The target is a NADAR family protein from Oscillatoria sp. FACHB-1406.

Target sequence: MNIKNASIVDKVELYFYKQFTFFVDYTSPFSQWYIVPFTLNGITYNCAEQFMMYQKALLFGDLQTAKKIIAAKHPQQHQELGRMVQNFDSTIWSQYCQQIVYRGNKEKFSQHEHLLDLLLKTRGTLLVEAYRHDRKWSVGLDRNDPKIFDISQWPGKNWMGLILTKLREDLM

Starting nanobody, numbered sequentially along the chain: EVQLVESGGGQVETGGSLRLSCQASGSTFIPYYMAWFRQRPGKEREFVATILDDPSLATYGSSVKGRFTISRDNAKSTVYLQMNSLKPEDTAVYYCYADYNKGDSWGQGTQVTVSS

A model of the two together, with the target as the first chain:
């Protein structure tokens, strides 16, 4: 077990939060698909999804896919290319994916004063990604589902929301 | 212009150990991504190990996991590959790879030969 890969989402205390900030899709600044440039180590990414999928390809030594991801302009292409990463190992990915998502969002929000302000204005709430078809990164519910207001009824883990909530707390 | 120079290759018996080094020169920047690949006789180049700018982010190809360890020394702009419990099937030319955001670079390779 690699102690340096401790879970980011486990550091968020869910019962502290009485209110939620929901985001649904690419139109929200909190989405991985929101187009906004940010730079890390001299590489400029056009959205957090591009960063995430580029890191995934590099993590598994798939240099050809990594080059295609950096060249692709749209988050849908980044996601599709990420599904094609050669030598993918879900156990290894699970150890690092939360840290990778956190790193990309830290740069995204830190490099854009307006976006950082939007994140900080959610203080006191838990961020929640409302997407029916993802039970890991999202809550697994549509925004209009009344169950979305009751954490005990969420079919999904909301890792995306938890990571952004942790990031907000770290940047305050 | 970044150049990568591998060293530490050679001949060793089955079960032996070698330590490869790859030093980057011609750049003041620490490489973002460093990796080892190898090309076995008659095979395509294959992934061996990688280490990201966070040294805790290291992965290995399945055939070398548990036997090889990648590490980096950013002060020396150097990546290492410690190869233990070597097998004849590890015989290959080992290539260092680095990515510096404005391009990438490959070393010329170092031969590792593991005799039975």
């Amino acid at each position: 077990m690699n102690i340096k890969n401790a879970s980011i989402v486990d550091k968020v205390e869910l019962y502290f939060y009485k209110q939620f900030t929901f985001f649904v899709d690419y139109t929200s600044p909190f989405s991985q698909w929101y187009i906004v440039p940010f730079t890390l180590n001299g590489i400029t990414y056009n959205c957090a999804e591009q960063f995430m999928m580029y890191q995934k390809a590099l993590l598994f030594g798939d240099l050809q896919t990594a080059k295609k991801i950096i060249a692709a302009k749209h988050p849908q292409q980044h996601q599709e290319l990420g599904r094609m990463v050669q030598n993918f190992d879900s156990t290894i990915w699970s150890q690092y994916c939360q840290q990778i998502v956190y790193r990309g969002n830290k740069e995204k929000f830190s490099q854009h004063e307006h976006l950082l302000d939007l994140l900080l204005k959610t203080r006191g709430t838990l961020l929640v990604e409302a997407y029916r078809h993802d039970r890991k990164w999202s809550v697994g519910l549509d925004r209009n589902d009344p169950k979305i207001f009751d954490i005990s009824q969420w079919p999904g883990k909301n890792w995306m929301g938890l990571i952004l909530t942790k990031l907000r707390e770290d940047l305050m | 212009e970044v150049q990568l120079v591998e060293s530490g290759g050679g001949q060793v018996e089955t079960g032996g150990s070698l330590r490869l080094s790859c030093q980057a020169s011609g750049s003041t920047f620490i490489p973002y991504y460093m990796a080892w690949f190898r090309q076995r006789p008659g095979k395509e180049r294959e992934f061996v190990a990688t280490i990201l700018d966070d040294p805790s982010l290291a992965t290995y190809g399945s055939s070398v996991k548990g036997r090889f360890t990648i590490s980096r020394d950013n002060a020396k702009s150097t990546v290492y590959l410690q190869m233990n419990s070597l097998k004849p099937e590890d015989t290959a030319v080992y290539y260092c790879y680095a990515d510096y955001n404005k391009g990438d670079s490959w070393g010329q390779g170092t031969q590792v030969t593991v005799s039975s």

Nothing here is measured in a laboratory: structures and outcomes alike are computed predictions.

## Trial 1: D53Y/N101F

Set against the starting design, which is the first reference, D53Y/N101F is predicted to bind less well. In the reference, CDR2 residue D53 hydrogen-bonds to target N41 and forms a salt bridge with target R103, while CDR3 residue N101 rests against target G42 and I43. The variant has no reliable placement. Losing the charge or adding two bulky rings could be responsible.

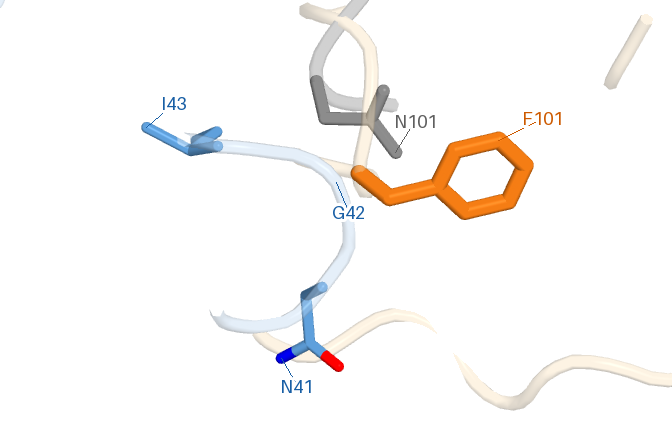
Binder swap N101F beside target N41, G42 and I43, with the old side chain gray, the new one orange and target residues blue. Only one of the repeated predictions is pictured each time, with dashes for its possible hydrogen bonds; some don't hold up in repeat predictions, and the text doesn't count them.

## Trial 2: Y33R/N101S

Our model estimates that Y33R/N101S greatly diminishes binding. In CDR1, Y33 lies against target L58 and L63 and hydrogen-bonds to the backbone of that L58. Arginine brings a charge to this leucine surface, plausibly a poor match, while serine shortens the CDR3 residue near target I43. The variant's pose is too uncertain to separate these effects.

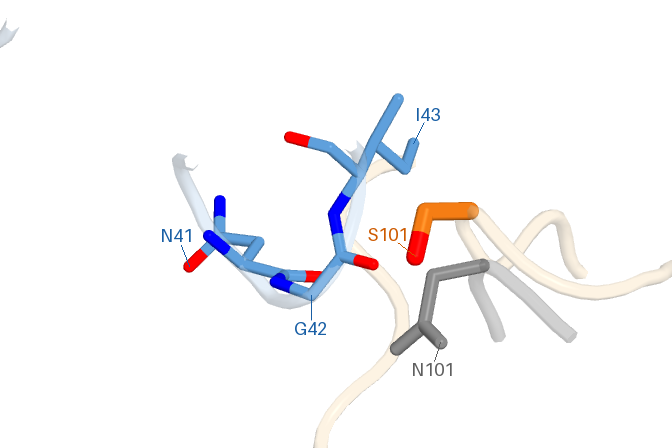
N101S near target N41, G42 and I43, with the variant laid onto the earlier pose.

## Trial 3: N101G/K102R

The takeaway for N101G/K102R is that predicted binding improves, and the variant becomes the reference. G101 only grazes target N41, G42 and I43, and R102 brushes the first two, where lysine had no stable contact. Binder L52 now meets target L59, and binder T59 reaches target I92. However, binder T50, S56 and D104 lose their links to target L59, Y96 and K67, respectively. Glycine may let CDR3 settle differently, but the contacts offer no clear explanation.

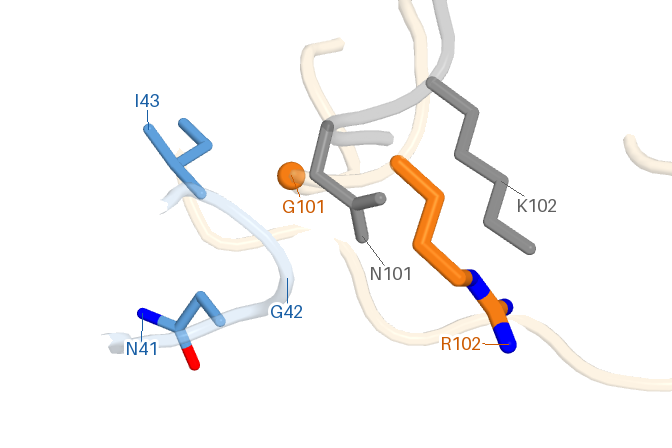
N101G/K102R beside target N41, G42 and I43.

## Trial 4: Y33L/L57T

Our model suggests that Y33L/L57T severely hinders recognition of the target. Leucine keeps binder position 33 hydrophobic but lacks the ring and hydroxyl that engaged target L58 and L63. In CDR2, threonine shortens a side chain that lay against target K4 and Y96. No dependable pose emerges, though a second setback involving Y33 suggests that this tyrosine matters.

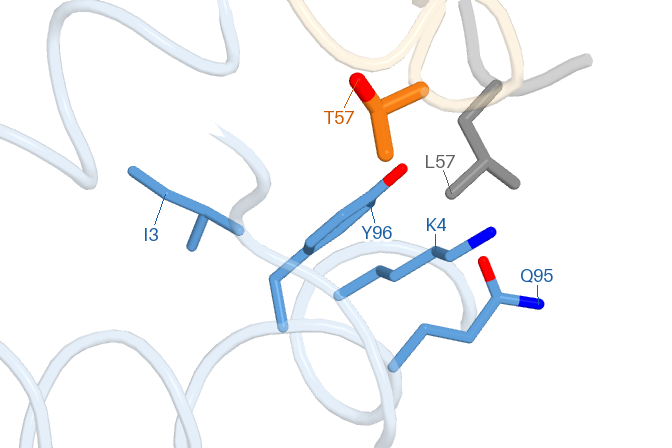
L57T near target K4, Q95 and Y96, with the variant laid onto the earlier pose.

## Trial 5: Y32E/Y100I

The Y32E/Y100I variant looks, in prediction, like a weaker binder than the reference. CDR1 residue Y32 sits against target N41 and L58, whereas CDR3 residue Y100 hardly reaches target N41. Although the variant cannot be placed with confidence, trading the better-engaged ring for a carboxylate seems the likelier cost.

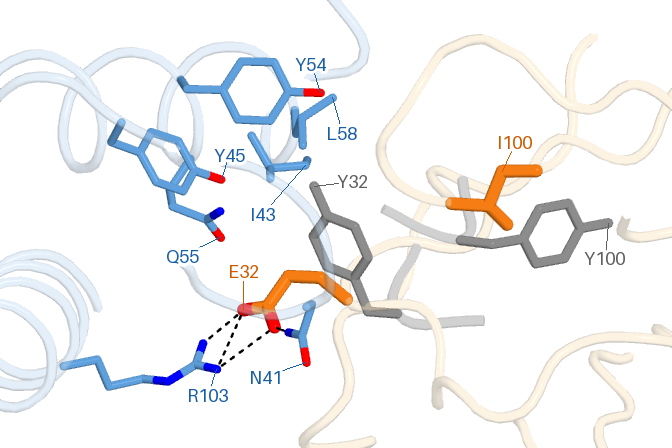
Y32E/Y100I among target N41, I43, Y54 and L58.

## Trial 6: D53S/D99L

For the D53S/D99L variant, predicted affinity improves greatly, making it the new reference. Binder D53 was by now only skimming target M1, and serine makes no lasting contact. In CDR3, position 99 exchanges a hydrogen bond to target Y54 for packing against target L58. The pose shifts, bringing binder P55 onto target Q99 and taking binder T59 off target I92. Burying leucine should cost less than stripping water from aspartate, although either swap could contribute.

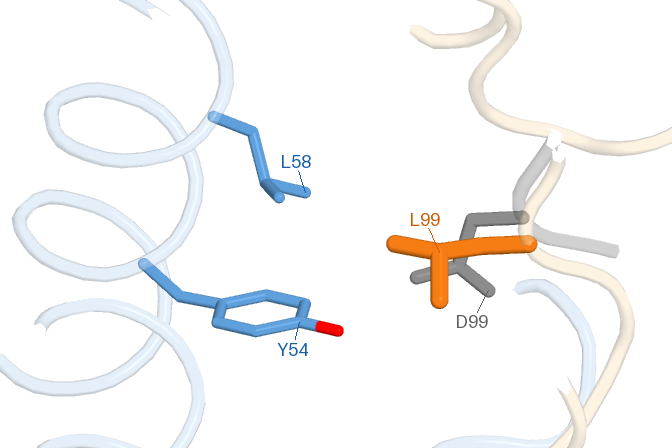
D99L beside target Y54 and L58.

## Trial 7: Y32M/L57F

Compared with the reference, Y32M/L57F is predicted to be far worse. Binder M32 still touches target N41 and I43 but cannot reproduce the tyrosine's hydrogen bond to target Y54. Binder F57 keeps target Y96 and reaches Q99, giving up the leucine's contacts with target L59 and I100. Both replacements are hydrophobic, so the loss probably reflects shape or the missing hydroxyl.

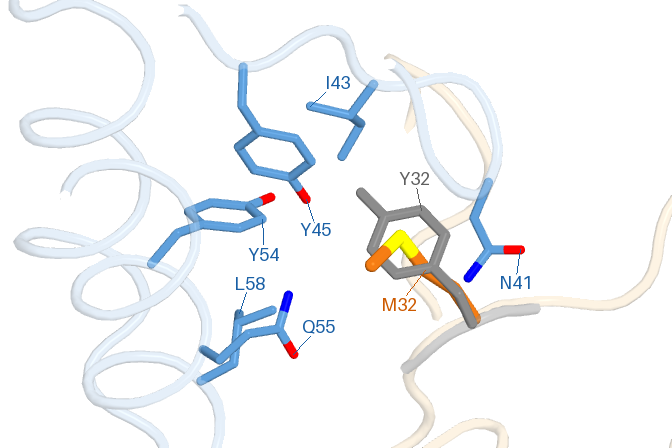
Y32M among target N41, I43, Y54 and L58.

## Trial 8: Y33A/Y100L

Our model estimates that Y33A/Y100L sharply weakens binding. Binder A33 retains target L63 but loses both the packing and the backbone hydrogen bond at target L58. Binder L100 finds target I43, where tyrosine had no persistent contact, and the nanobody adopts a different pose. The new contact apparently cannot replace the anchoring that Y33 supplied.

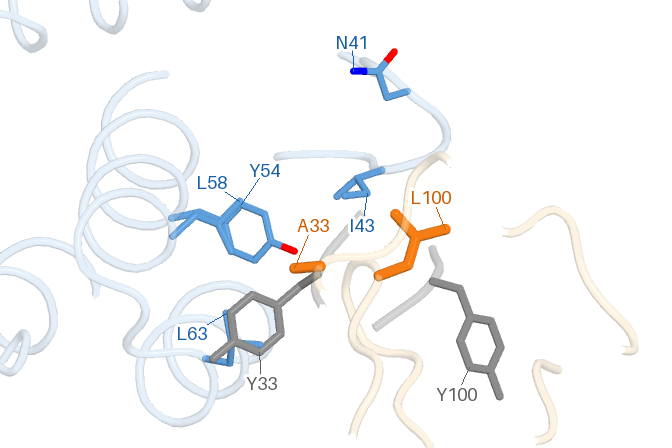
Y33A/Y100L near target I43, L58 and L63, with the old binder laid onto the new pose.

## Trial 9: T50I/P55T

The takeaway for T50I/P55T is that predicted binding deteriorates badly. Both swaps fall in CDR2, where T50 touches target L59 in the reference and P55 nestles against target Q99, I100 and R103. Isoleucine may crowd the first site, and threonine gives up proline's backbone constraint at the second. Without a trustworthy pose, both explanations remain conjecture.

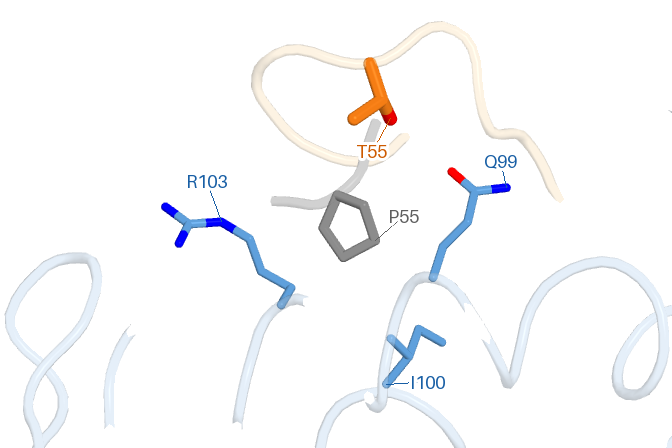
P55T near target Q99, I100 and R103, with the variant laid onto the earlier pose.

## Trial 10: L57S/Y97M

Our model suggests that L57S/Y97M leaves recognition of the target essentially unchanged, and the reference stays. Binder S57 keeps target Y96 but lets go of target L59 and I100. In CDR3, M97 covers target L63 as tyrosine did, and binder G101 gains a backbone-to-backbone hydrogen bond with target N41. Either both positions tolerate these swaps or the gains offset the losses.

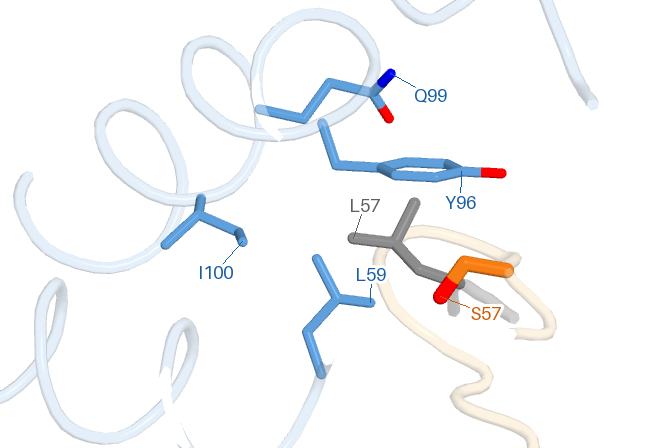
L57S beside target L59, Y96, Q99 and I100.

## Trial 11: Y33A/S56P

The Y33A/S56P variant looks like a much poorer binder than the reference in the model, which finds no convincing pose. CDR2 residue S56 had no regular target contact to lose. Alanine at binder position 33, however, again removes the ring and hydroxyl that held target L58, making it the more probable cause.

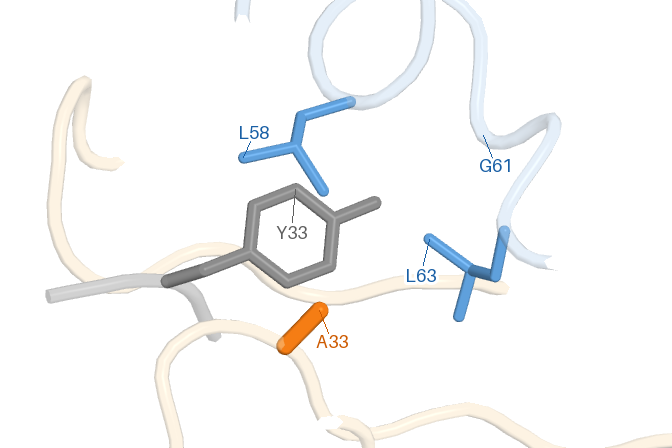
Y33A beside target L58, G61 and L63.

## Trial 12: S56P/A58T

For the S56P/A58T variant, predicted affinity improves, and both swaps enter the reference. Binder P56, like the serine before it, stays clear of the target. Binder T58 forms a backbone hydrogen bond to target Y96, which alanine scarcely touched, while a salt bridge between binder K65 and target D89 disappears. The pair may steady CDR2 in a favorable shape. Proline's presence here also points to Y33A as the liability in trial 11.

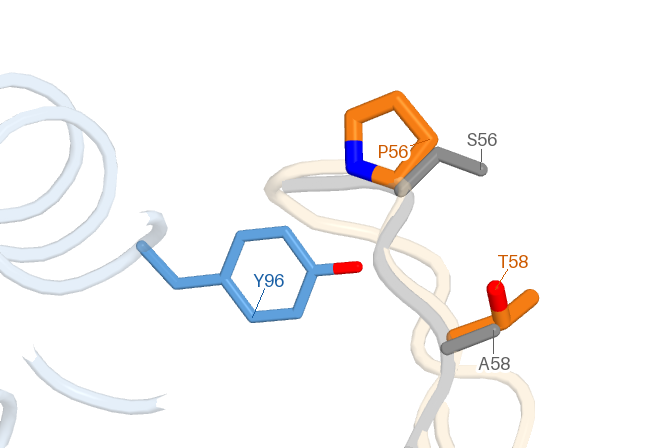
S56P/A58T near target Y96.

## Trial 13: F29S/Y32D

Relative to the reference, F29S/Y32D is predicted to be much worse. CDR1 position 29 makes no consistent target contact with either side chain. Binder Y32, by contrast, spanned target N41, I43 and Y54 and hydrogen-bonded to the last, whereas aspartate keeps only N41. Binder Y33, D54 and T59 also lose contact with target L63, L40 and Y96, respectively. The missing tyrosine is the apparent cause, although F29 might support the loop internally.

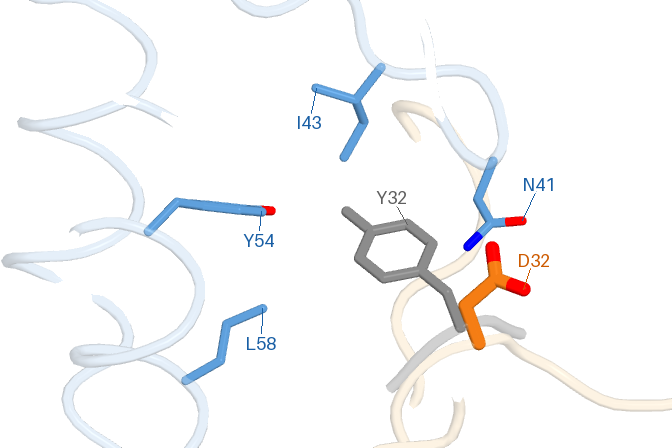
Y32D among target N41, I43, Y54 and L58.

## Trial 14: T59R/L99P

Our model estimates that T59R/L99P reduces binding substantially. In CDR2, R59 preserves threonine's packing and hydrogen bond with target L59, but trades target Y96 for F60 and I92. Binder P99 touches target Y54 as well as L58. As the pose shifts, binder Y32 moves toward target L40 and F51, losing target I43 and its hydrogen bond to Y54. Arginine's length or proline's rigidity may disturb the fit despite the added contacts.

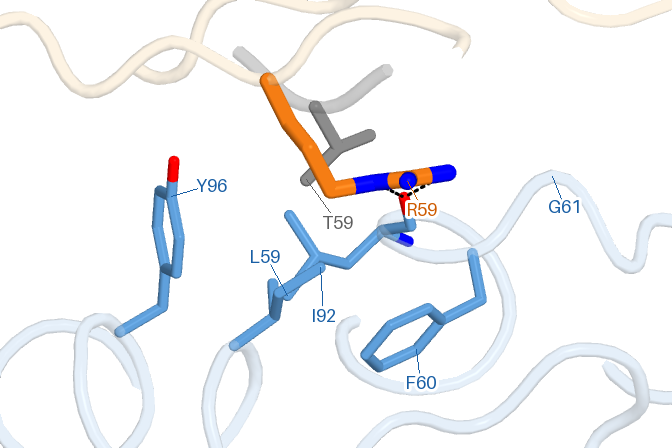
T59R beside target L59, F60, I92 and Y96.

## Trial 15: Y33K/R102A

The takeaway for Y33K/R102A is a steep fall in predicted binding. CDR3 residue R102 only brushed target I43, so alanine removes little direct contact. Lysine at binder position 33 replaces a flat ring with a flexible, charged chain beside target L58 and L63. The pose is unresolved, but the result fits the earlier losses of Y33.

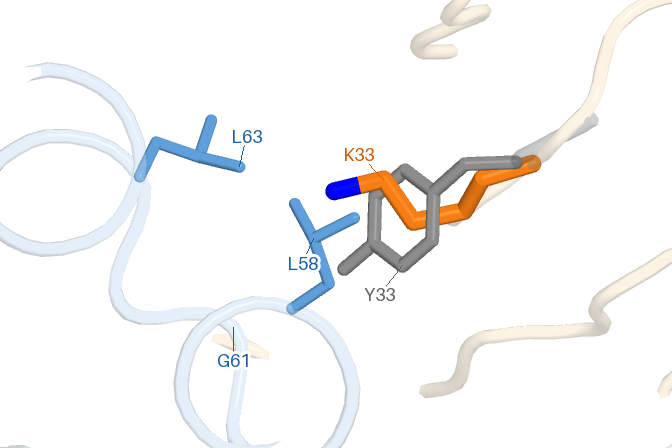
Y33K near target L58, G61 and L63, with the variant laid onto the earlier pose.

## Trial 16: T58A/Y97Q

Our model suggests that T58A/Y97Q hinders recognition of the target. Binder A58 keeps the backbone hydrogen bond to target Y96, so that bond does not require threonine. Binder Q97 still meets target L63, though its polar amide probably suits leucine less well. Meanwhile, binder Y33 loses its hydrogen bond, and binder Y32 moves from target I43 and Y54 to Q55 and L58. The cost may therefore lie partly in a displaced CDR1.

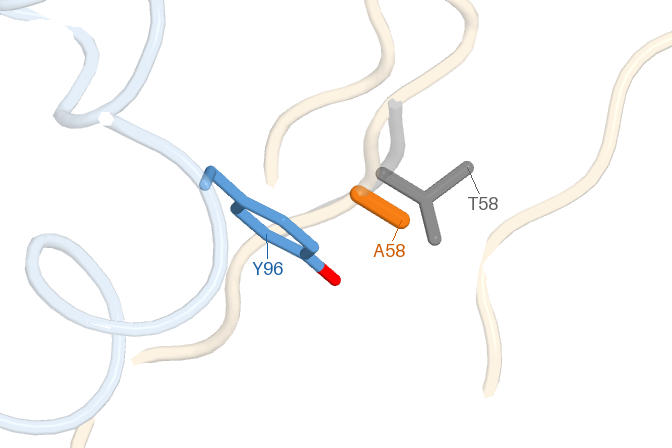
T58A beside target Y96.

## Trial 17: P55Y/L57S

The P55Y/L57S variant is modelled as a weaker binder than the reference. Binder Y55 hydrogen-bonds to target Q55 and keeps I100, but abandons target Q99 and R103. Binder S57 again holds only target Y96. Nearby, binder L52 leaves target L59, binder D54 leaves target L40, and binder T58 loses its hydrogen bond. Since L57S was tolerated in trial 10, losing proline seems the likelier cause, although the background differs.

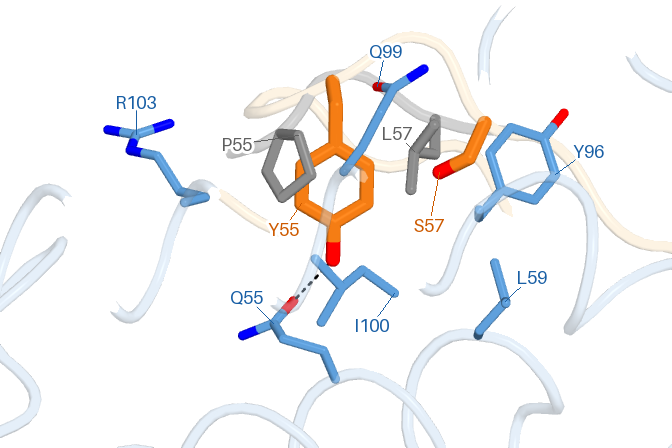
P55Y/L57S among target Q55, L59, Y96, Q99, I100 and R103.

## Trial 18: Y33F/Y97I

For the Y33F/Y97I variant, predicted affinity declines. Binder F33 preserves packing on target L58 and L63 but has no hydroxyl for the backbone hydrogen bond. Binder I97 still touches target L63. Binder Y32 again turns from target I43 and Y54 toward Q55 and L58, and framework residue F47 loses target F60. The decline is milder than with other Y33 replacements, suggesting that the ring does part of the work, though Y97I clouds the comparison.

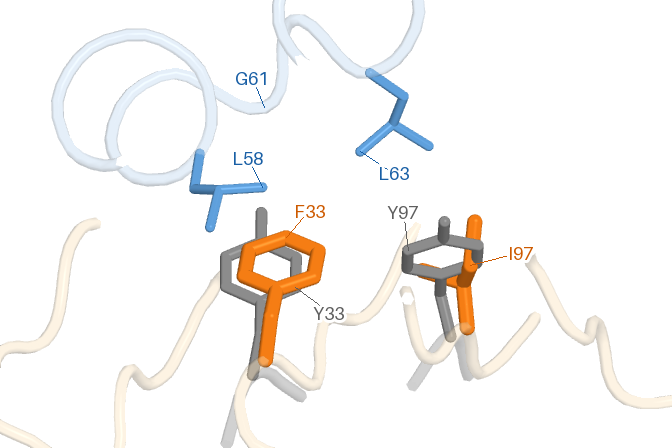
Y33F/Y97I beside target L58, G61 and L63.

## What the predictions favor

The best design is the reference from trial 12, carrying D53S/S56P/A58T/D99L/N101G/K102R. It has a confidently modelled interface and is predicted to bind far better than the start.

Final sequence: EVQLVESGGGQVETGGSLRLSCQASGSTFIPYYMAWFRQRPGKEREFVATILSDPPLTTYGSSVKGRFTISRDNAKSTVYLQMNSLKPEDTAVYYCYALYGRGDSWGQGTQVTVSS

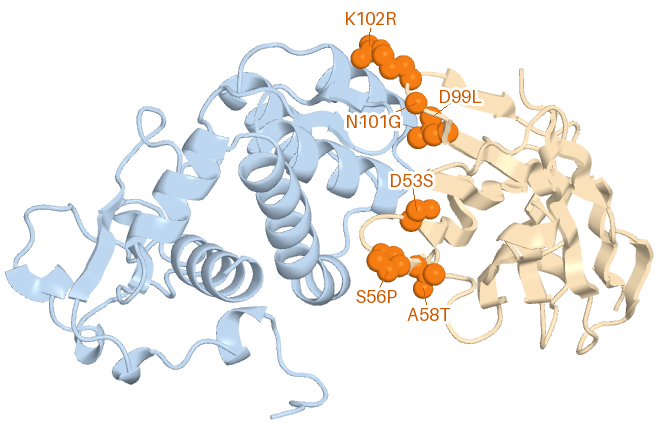
The final complex, with the target pale blue, the binder pale orange and side chains that differ from the start as orange spheres.

The predictions favor a binder that covers the largely hydrophobic stretch from target L58 to L63 and secures it with hydrogen bonds to the backbone. Binder Y33 and T59 supply those bonds, L52 and L99 add aliphatic packing, and Y97 joins framework residues F37, F47 and W106 over target F60, G61 and L63. A second tyrosine, binder Y32, spans target N41, I43 and Y54.

Along the target surface from Y96 to R103, the preference is for a compact, probably rigid CDR2. P55 and L57 provide packing, the backbone at position 58 bonds to target Y96, and binder D54 pairs its negative charge with target R103. Binder positions 57 and 97 show some latitude, accepting serine and methionine together.

Because every swap came paired with another, individual preferences remain inferences. With that caution, the predictions favor keeping both CDR1 tyrosines and P55, using leucine at binder position 99, and keeping position 101 small. They argue against charged side chains at binder positions 32, 33 and 99, and against extra bulk at positions 55, 57 and 59.